Design review of a minibinder against a bacterial bAvd-like protein

The target is a bacterial bAvd-like domain-containing protein, and the sequence used may be a single domain of it.

Target sequence: MRSYDTYKRIVDVTIDLPKRWKYGIGLSIEQSILSCLEELVMAKNAPRSLKAAYLIRASSHLEVTTLKMRLLLELKLANETKIFQIQANLEEIGRMLGGWLKSTQSL

The site is largely helical. It combines nonpolar target residues, including Leu27, Ile33, Leu34, Leu37, Ile93, Met96 and Trp100, with charged ones such as Glu30, Lys44 and Glu92. The binder has 65 residues and meets the site with two helices and their connecting loop.

Starting binder: DEEEEEEKEYKKMSKKNGKKMYKALKELAKSDDDMSPSEADPLVRMLASVHHAAAYLAKAEGLKQ

All structures and outcomes here are model predictions, not experimental results. Each variant is built on the best design so far, called the parent. Replacements are always in the binder, and the residues they touch are the target's.

1. E39D+S49L+A60I changes the second helix, where Glu39 and Ser49 have no steady target contact and Ala60 grazes Lys22. With these in place, predicted binding is weaker than for the parent. The model cannot place the variant reliably, so contacts offer no explanation. The starting design remains the parent.

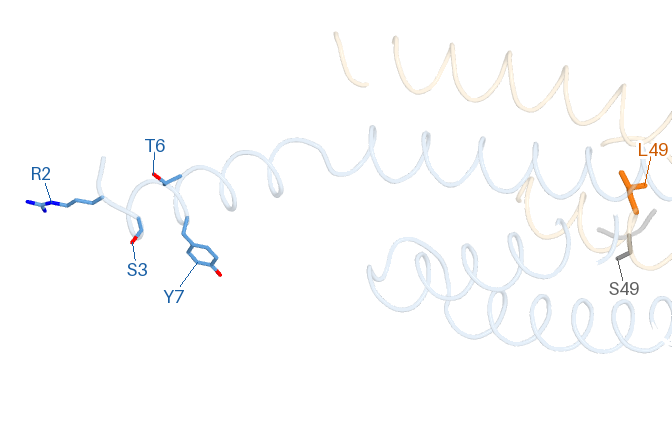
S49L near target Arg2, Ser3, Thr6 and Tyr7, with the old side chain gray, the new one orange and target residues blue. In every panel, a dashed line is a polar contact in that particular model; only those that persist from model to model count as bonds in the text.

2. E7K+A53V alters Glu7, which rests against target Tyr23 from the first helix, and Ala53, which has no steady contact. Per the model, the pair probably leaves recognition intact. Lys7 still meets Tyr23, Val53 reaches target Ile86, and the binder shifts. The added nonpolar contact brings no evident net gain, and neither replacement is kept.

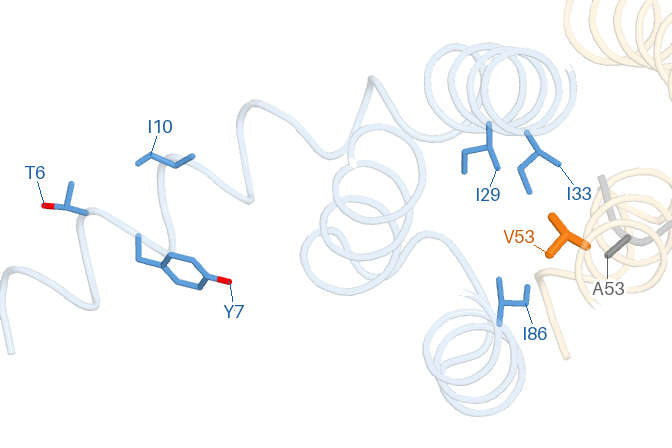
A53V with target Tyr7, Ile29, Ile33 and Ile86.

3. In S14H+V50T+E61L, the original Ser14 brushes target Leu27 and Glu30, Val50 sits against Ile33, Leu90 and Ile93, and Glu61 skims Lys22. The modelled interface is likely better than the parent's. His14 hydrogen-bonds to Glu30, Thr50 hydrogen-bonds to Asn89, and Leu61 settles against Leu72 and Leu77. Binder Leu57 and Ala58 also gain contacts, with Leu72 and Gly26 respectively. Matching polar partners while covering a nonpolar patch plausibly helps, although no single replacement can be credited. This variant becomes the parent.

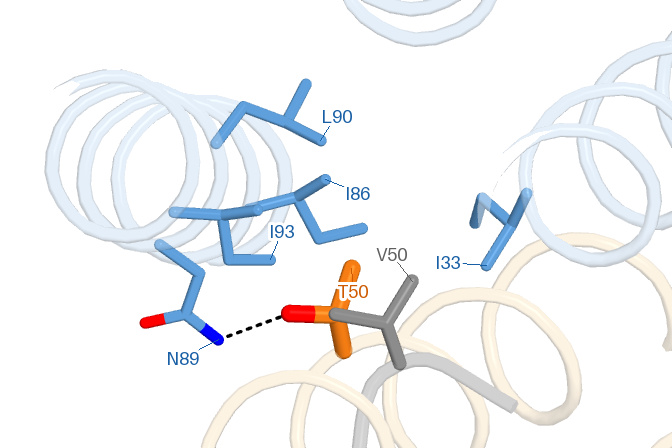
V50T among target Ile33, Ile86, Asn89, Leu90 and Ile93.

4. N17D+E27D changes two first-helix residues. Asn17 lies loosely near target Leu27, Glu30, Gln31 and Leu34, while Glu27 contacts Val41 and makes a backbone hydrogen bond to Lys44. Predicted affinity turns out far lower, and no reliable binding arrangement emerges. Asp17 may be repelled by Glu30, and aspartate is also poor at sustaining a helix. The parent stays.

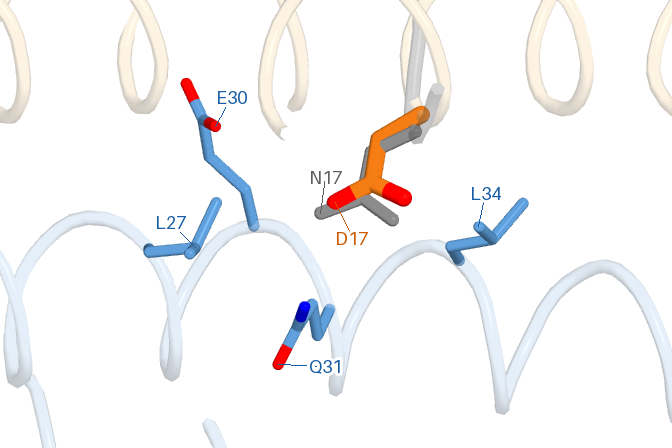
N17D beside target Leu27, Glu30, Gln31 and Leu34.

5. Y10L+K30D+M35Y replaces Tyr10, which lies against target Tyr23 and Leu27, and two loop residues: Lys30, whose backbone hydrogen-bonds to Lys44, and Met35, which touches Trp100. With these replacements, modelled binding is weaker than for the parent. Leu10 retains both partners and adds Arg20, and Tyr35 still meets Trp100. However, Asp30 only grazes Lys44, and binder Asp34 loses its salt bridge to Lys51. A loosened loop may be the cost, and the variant is dropped.

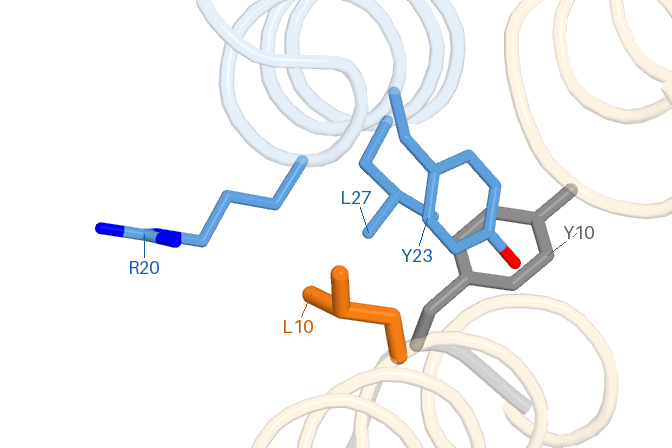
Y10L with target Arg20, Tyr23 and Leu27.

6. M13L+A24F+L25E acts on the first helix, where Met13 contacts target Leu27 and both Ala24 and Leu25 contact Leu37. The model suggests it probably impairs recognition. Leu13 keeps its partner and Phe24 spreads across Leu34, Leu37, Glu38 and Val41, but Glu25 disengages. The binder moves, gaining a salt bridge to target Glu92 and losing the one to Lys51. The bulky ring may displace the helix, and glutamate is a poor partner for leucine. The parent is retained.

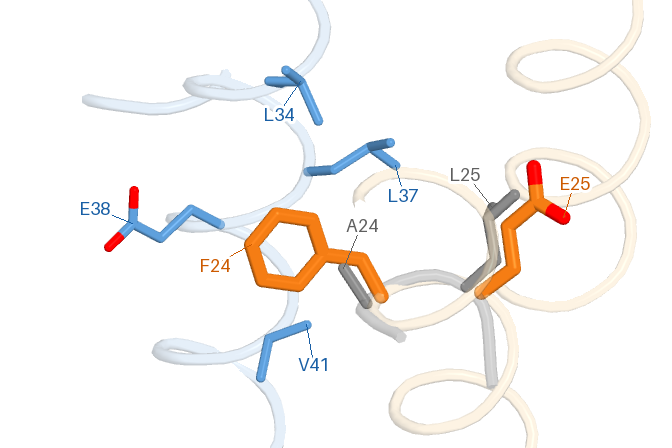
A24F and L25E near target Leu34, Leu37, Glu38 and Val41.

7. N17D+L25I alters Asn17, loosely adjacent to target Glu30 and its neighbors, and Leu25, which touches Leu37. The computed interface is likely far worse than the parent's, and the binder's position is unresolved. Asp17 is shared with variant 4, which strengthens the case for repulsion by Glu30, though neither variant isolates it. Nothing carries forward.

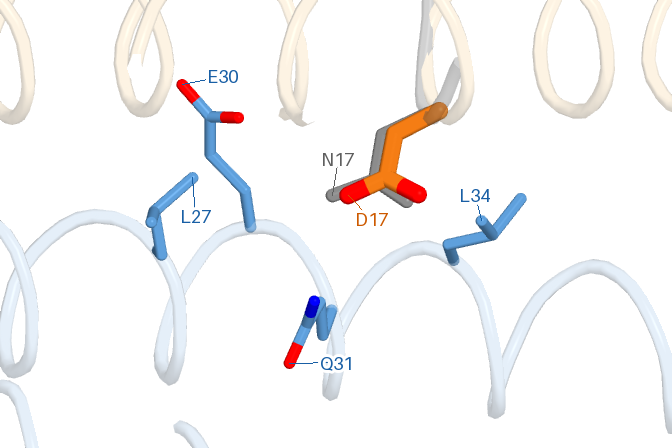
N17D facing target Leu27, Glu30, Gln31 and Leu34.

8. In L28F+K30E+G62P, the original Leu28 contacts target Leu37, Leu40 and Lys44. The backbones of Leu28 and Lys30 hydrogen-bond to Lys44, and that of Gly62 to Tyr23. Expected affinity falls sharply, with no dependable model of the complex. Proline could distort the end of the second helix, or phenylalanine could crowd the approach to the loop. The parent stands.

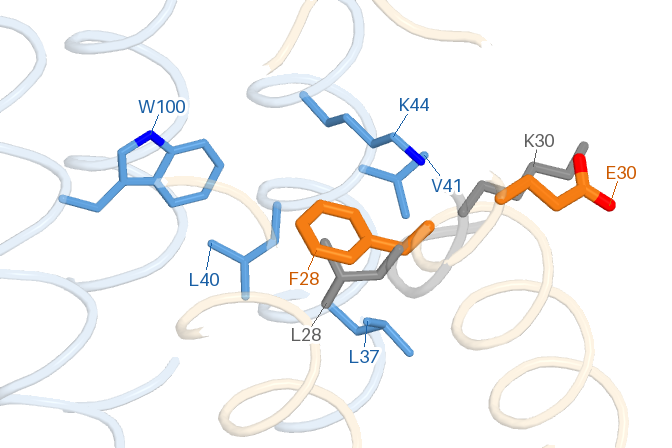
L28F and K30E with target Leu37, Leu40, Val41, Lys44 and Trp100.

9. Y10F+K59E removes the hydroxyl from Tyr10, which touches target Tyr23 and Leu27, and reverses the charge of Lys59, which has no steady contact. With both in place, predicted binding is stronger than for the parent. Phe10 keeps the same partners and Glu59 stays off the target. Binder Asn17 gains contact with Glu30, while binder Glu27 loses its backbone bond to Lys44. These small changes do not clearly explain the gain. This variant is the new parent.

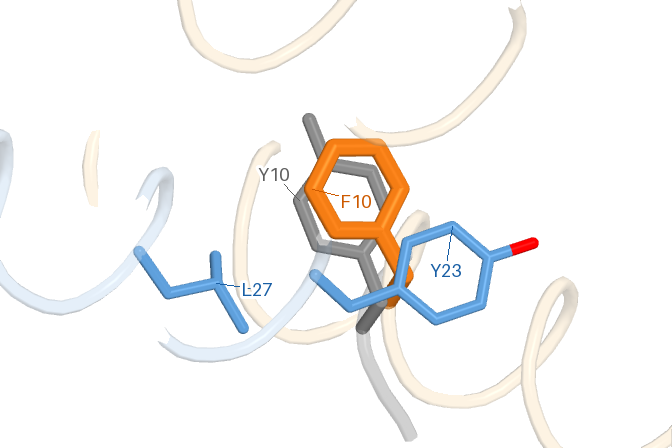
Y10F against target Tyr23 and Leu27.

10. E3D+E7K+A53V changes Glu3, which forms a salt bridge with target Lys19, Glu7, which brushes Tyr23, and Ala53, which now touches Ile86. According to the model, recognition is probably greatly impaired. Asp3 touches Lys19 without the salt bridge, Lys7 meets Tyr23, and Val53 adds Ile33. The binder shifts, and its first helix gives up contacts with Leu37, Leu40 and Val41. Since E7K+A53V is neutral in variant 2, either the shorter Asp3 or a poorer fit of the pair in this parent may be responsible. The variant is discarded.

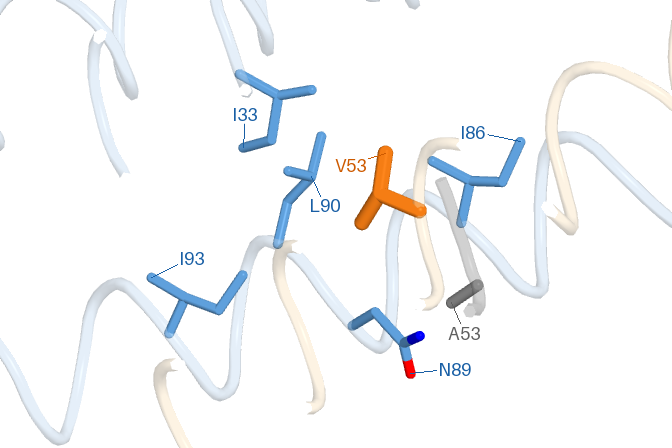
A53V with target Ile33, Ile86, Asn89, Leu90 and Ile93, the old binder being overlaid on the new pose.

11. N17Y+Y56W+L61Y enlarges three side chains. Asn17 now hydrogen-bonds to target Glu30, Tyr56 touches Lys82, and Leu61 contacts Lys22, Leu72 and Leu77. The predicted interface is likely much poorer than the parent's. Tyr17 trades Glu30 for Leu27, Gln31 and Leu34, and Trp56 stays on Lys82. Tyr61 hydrogen-bonds to the backbone of Leu77 and Ala78 but leaves Leu72. The new contacts apparently do not compensate for those surrendered, and the parent stays.

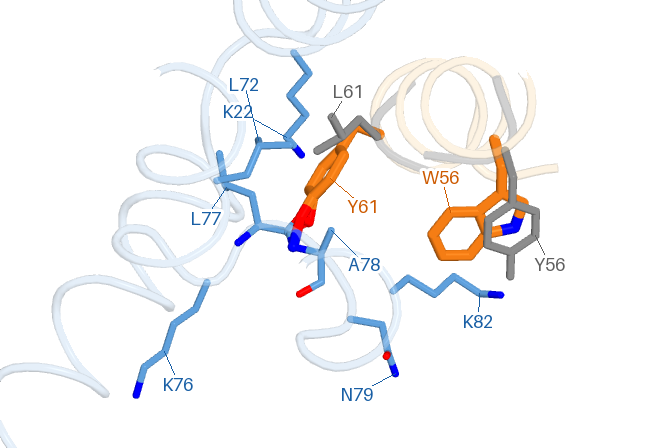
L61Y and Y56W near target Lys22, Leu72, Leu77, Ala78 and Lys82.

12. D32E+T50Q lengthens Asp32, a loop residue salt-bridged to target Lys44, and Thr50, which hydrogen-bonds to Asn89. Computed affinity turns out far lower. Glu32 has no steady contact, Gln50 reaches to target Tyr7 instead of Asn89, and the loop loses further contacts with Lys44 and Lys51. Charge and polarity are preserved, so side-chain length and shape probably matter at one or both positions. Neither replacement is kept.

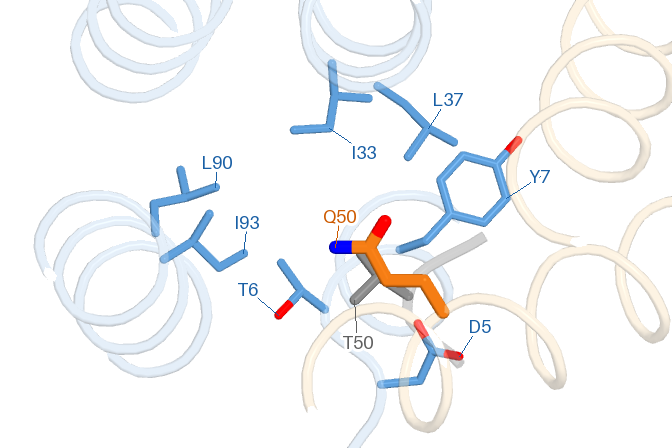
T50Q with target Tyr7, Ile33, Leu37, Leu90 and Ile93.

13. In E6L+E7K+M46I, the original Glu6 contacts target Tyr23 and forms a salt bridge with Arg20, Glu7 brushes Tyr23, and Met46 lies against Asn89, Glu92 and Ile93. With the three in place, modelled binding is stronger than for the parent. Leu6 contacts Arg20 and Tyr23, Lys7 rests on Tyr23, and Ile46 adds Met96. Better nonpolar coverage may outweigh the lost salt bridges to Arg20 and Lys44 and the departure of binder Phe10 from Tyr23. All three pass together into the new parent.

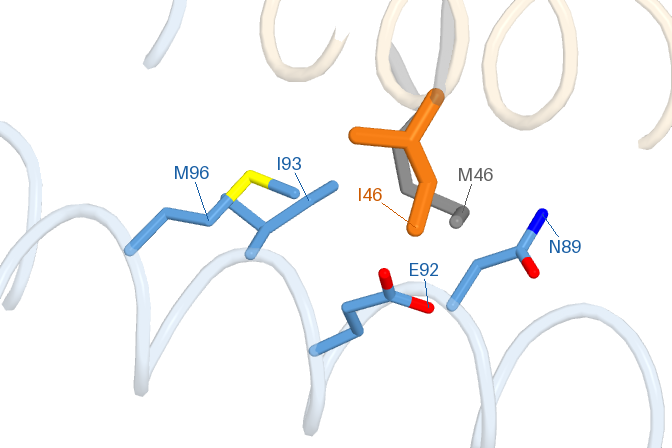
M46I against target Asn89, Glu92, Ile93 and Met96.

14. I46K+A54V+L61D changes the second helix. Ile46 contacts target Asn89, Glu92, Ile93 and Met96, Ala54 skims Ile29, Glu30, Ile33 and Ile86, and Leu61 touches Lys22, Leu72 and Leu77. Per the model, recognition probably suffers. Lys46 forms a salt bridge with Glu92 but leaves Met96, and Val54 engages its neighbors more fully. Asp61 detaches, and binder Leu57 loses Leu72. Uncovering that nonpolar patch is a plausible cause, and the parent is retained.

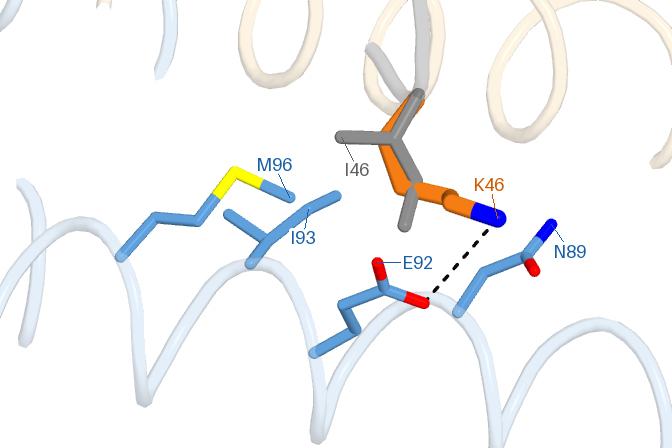
I46K beside target Asn89, Glu92, Ile93 and Met96.

15. F10V+M13L+L61W replaces Phe10 and Met13, both against target Leu27, and Leu61, which meets Lys22, Leu72 and Leu77. The modelled interface is likely worse than the parent's. Val10 touches Tyr23 instead of Leu27, while Leu13 keeps its contact. Trp61 reaches Tyr23 and hydrogen-bonds to the Leu77 backbone, but both it and binder Leu57 lose Leu72. Reduced coverage of Leu27 and Leu72 may explain the decline. The variant is set aside.

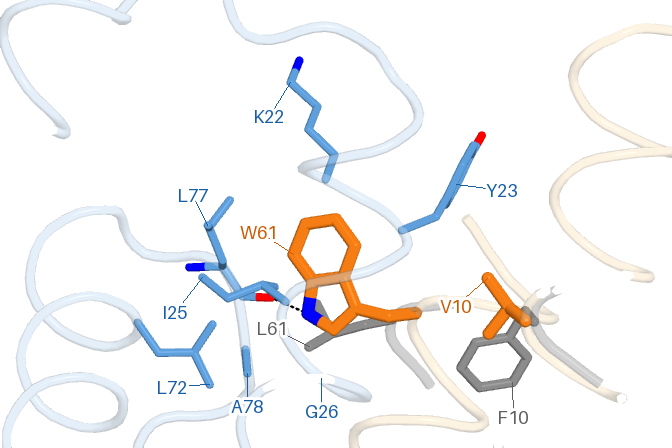
L61W and F10V with target Lys22, Tyr23, Leu72 and Leu77.

16. K20N+L43A+A55V alters Lys20, which lies along target Leu34, Leu43, which contacts Met96, Leu97 and Trp100, and Ala55, which grazes Glu30. Predicted affinity drops steeply, and the model finds no convincing placement. Alanine would leave much of the nonpolar patch under Leu43 uncovered, a likely but unisolated cause. The parent stays.

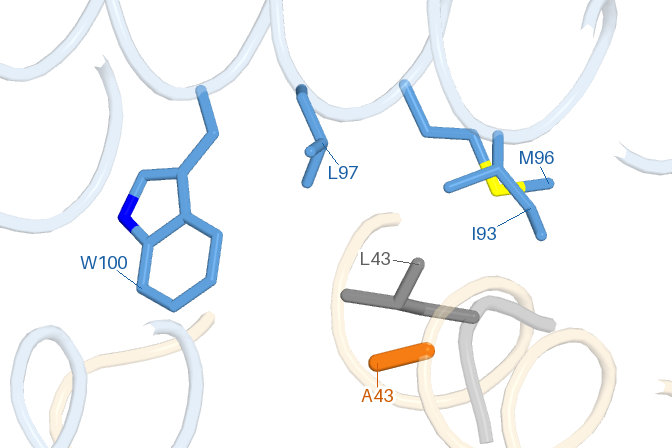
L43A near target Ile93, Met96, Leu97 and Trp100, with the variant overlaid on the earlier design's pose.

17. M35L+P42T changes Met35, against target Trp100, and Pro42, which brushes Met96. With this pair in place, expected binding is about the same as for the parent. Leu35 keeps Trp100, and Thr42 engages Met96 as binder Ile46 releases it. Contacts seem to be exchanged with little net effect, and the variant is not adopted.

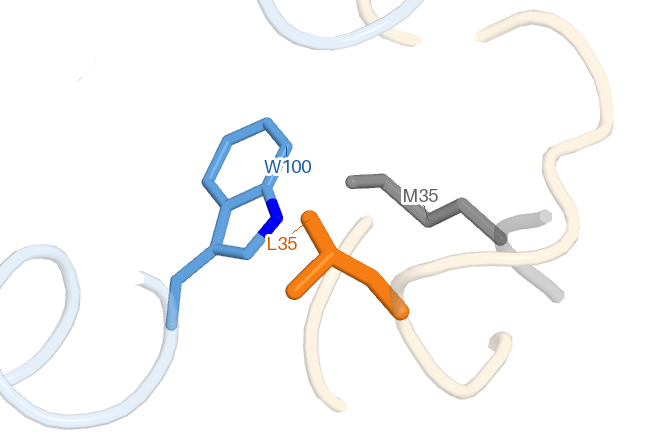
M35L beside target Trp100.

18. I46F+L61F puts aromatic rings in place of Ile46, which contacts target Asn89, Glu92, Ile93 and Met96, and Leu61, which contacts Lys22, Leu72 and Leu77. The model indicates that recognition is probably severely impaired. Phe46 keeps only Ile93 and turns toward Cys36, Leu37, Leu40 and Leu62. Phe61 retains both leucines and adds Ile25 and Gly26. Binder Thr50 loses its hydrogen bond to Asn89, and binder Leu57 and Ala58 also lose contacts, suggesting that the extra bulk unseats the second helix. The parent stands.

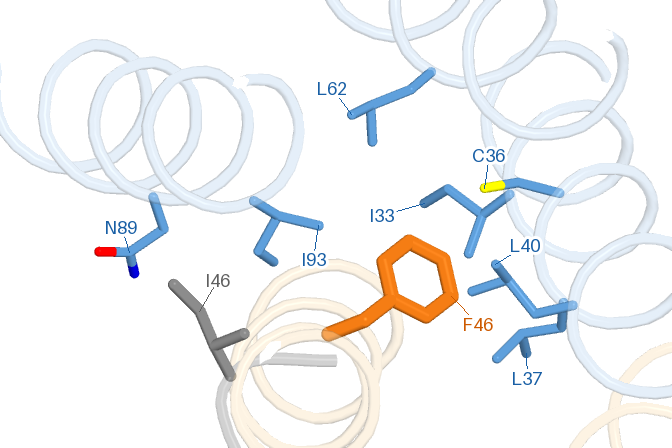
I46F among target Cys36, Leu37, Leu40, Leu62, Asn89 and Ile93.

The best design overall is variant 13, which carries E6L+E7K+Y10F+S14H+M46I+V50T+K59E+L61 leucine in place of the original glutamate (E61L). Its modelled interface is confident, and its predicted binding is far better than the starting design's.

Final binder: DEEEELKKEFKKMHKKNGKKMYKALKELAKSDDDMSPSEADPLVRILASTHHAAAYLAEALGLKQ

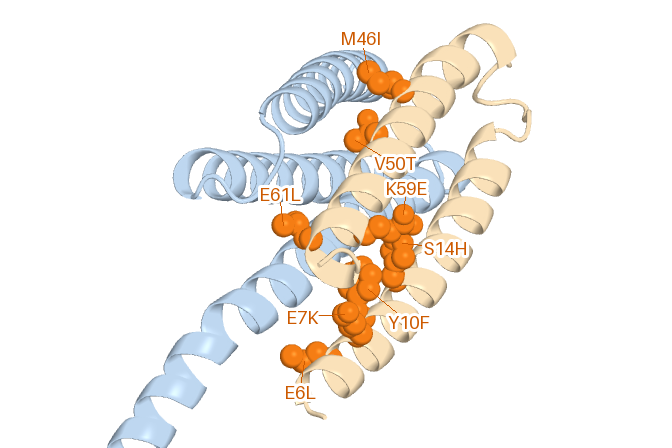
The final complex, with the target pale blue, the binder pale orange and side chains that differ from the start as orange spheres.

The predictions favor nonpolar coverage by closely fitting side chains, supported by a few polar contacts. Every variant combines replacements, so individual preferences remain inferences. On the first helix, they favor Leu6 and Lys7 against target Tyr23, Phe10 and Met13 against Leu27, and Met21, Ala24, Leu25 and Leu28 along the target's Ile33, Leu34, Leu37 and Leu40. Target Glu30 appears to want uncharged hydrogen-bond donors, supplied by His14 and Asn17. Binder Glu3 and Asp34 pair with target Lys19 and Lys51, while the loop holds Lys44 and covers Trp100 with methionine or leucine at position 35.

On the second helix, the predictions favor Leu43 against target Met96, Leu97 and Trp100, aliphatic Ile46 and Leu47 against Ile93, a short polar Thr50 for Asn89, and Leu57 and Leu61 around Leu72. They argue against aspartate at binder position 17, shrinking position 43, lengthening positions 32 and 50, and charged or aromatic replacements at 46 and 61. An added salt bridge or a larger ring tends not to pay in these models when existing contacts are displaced.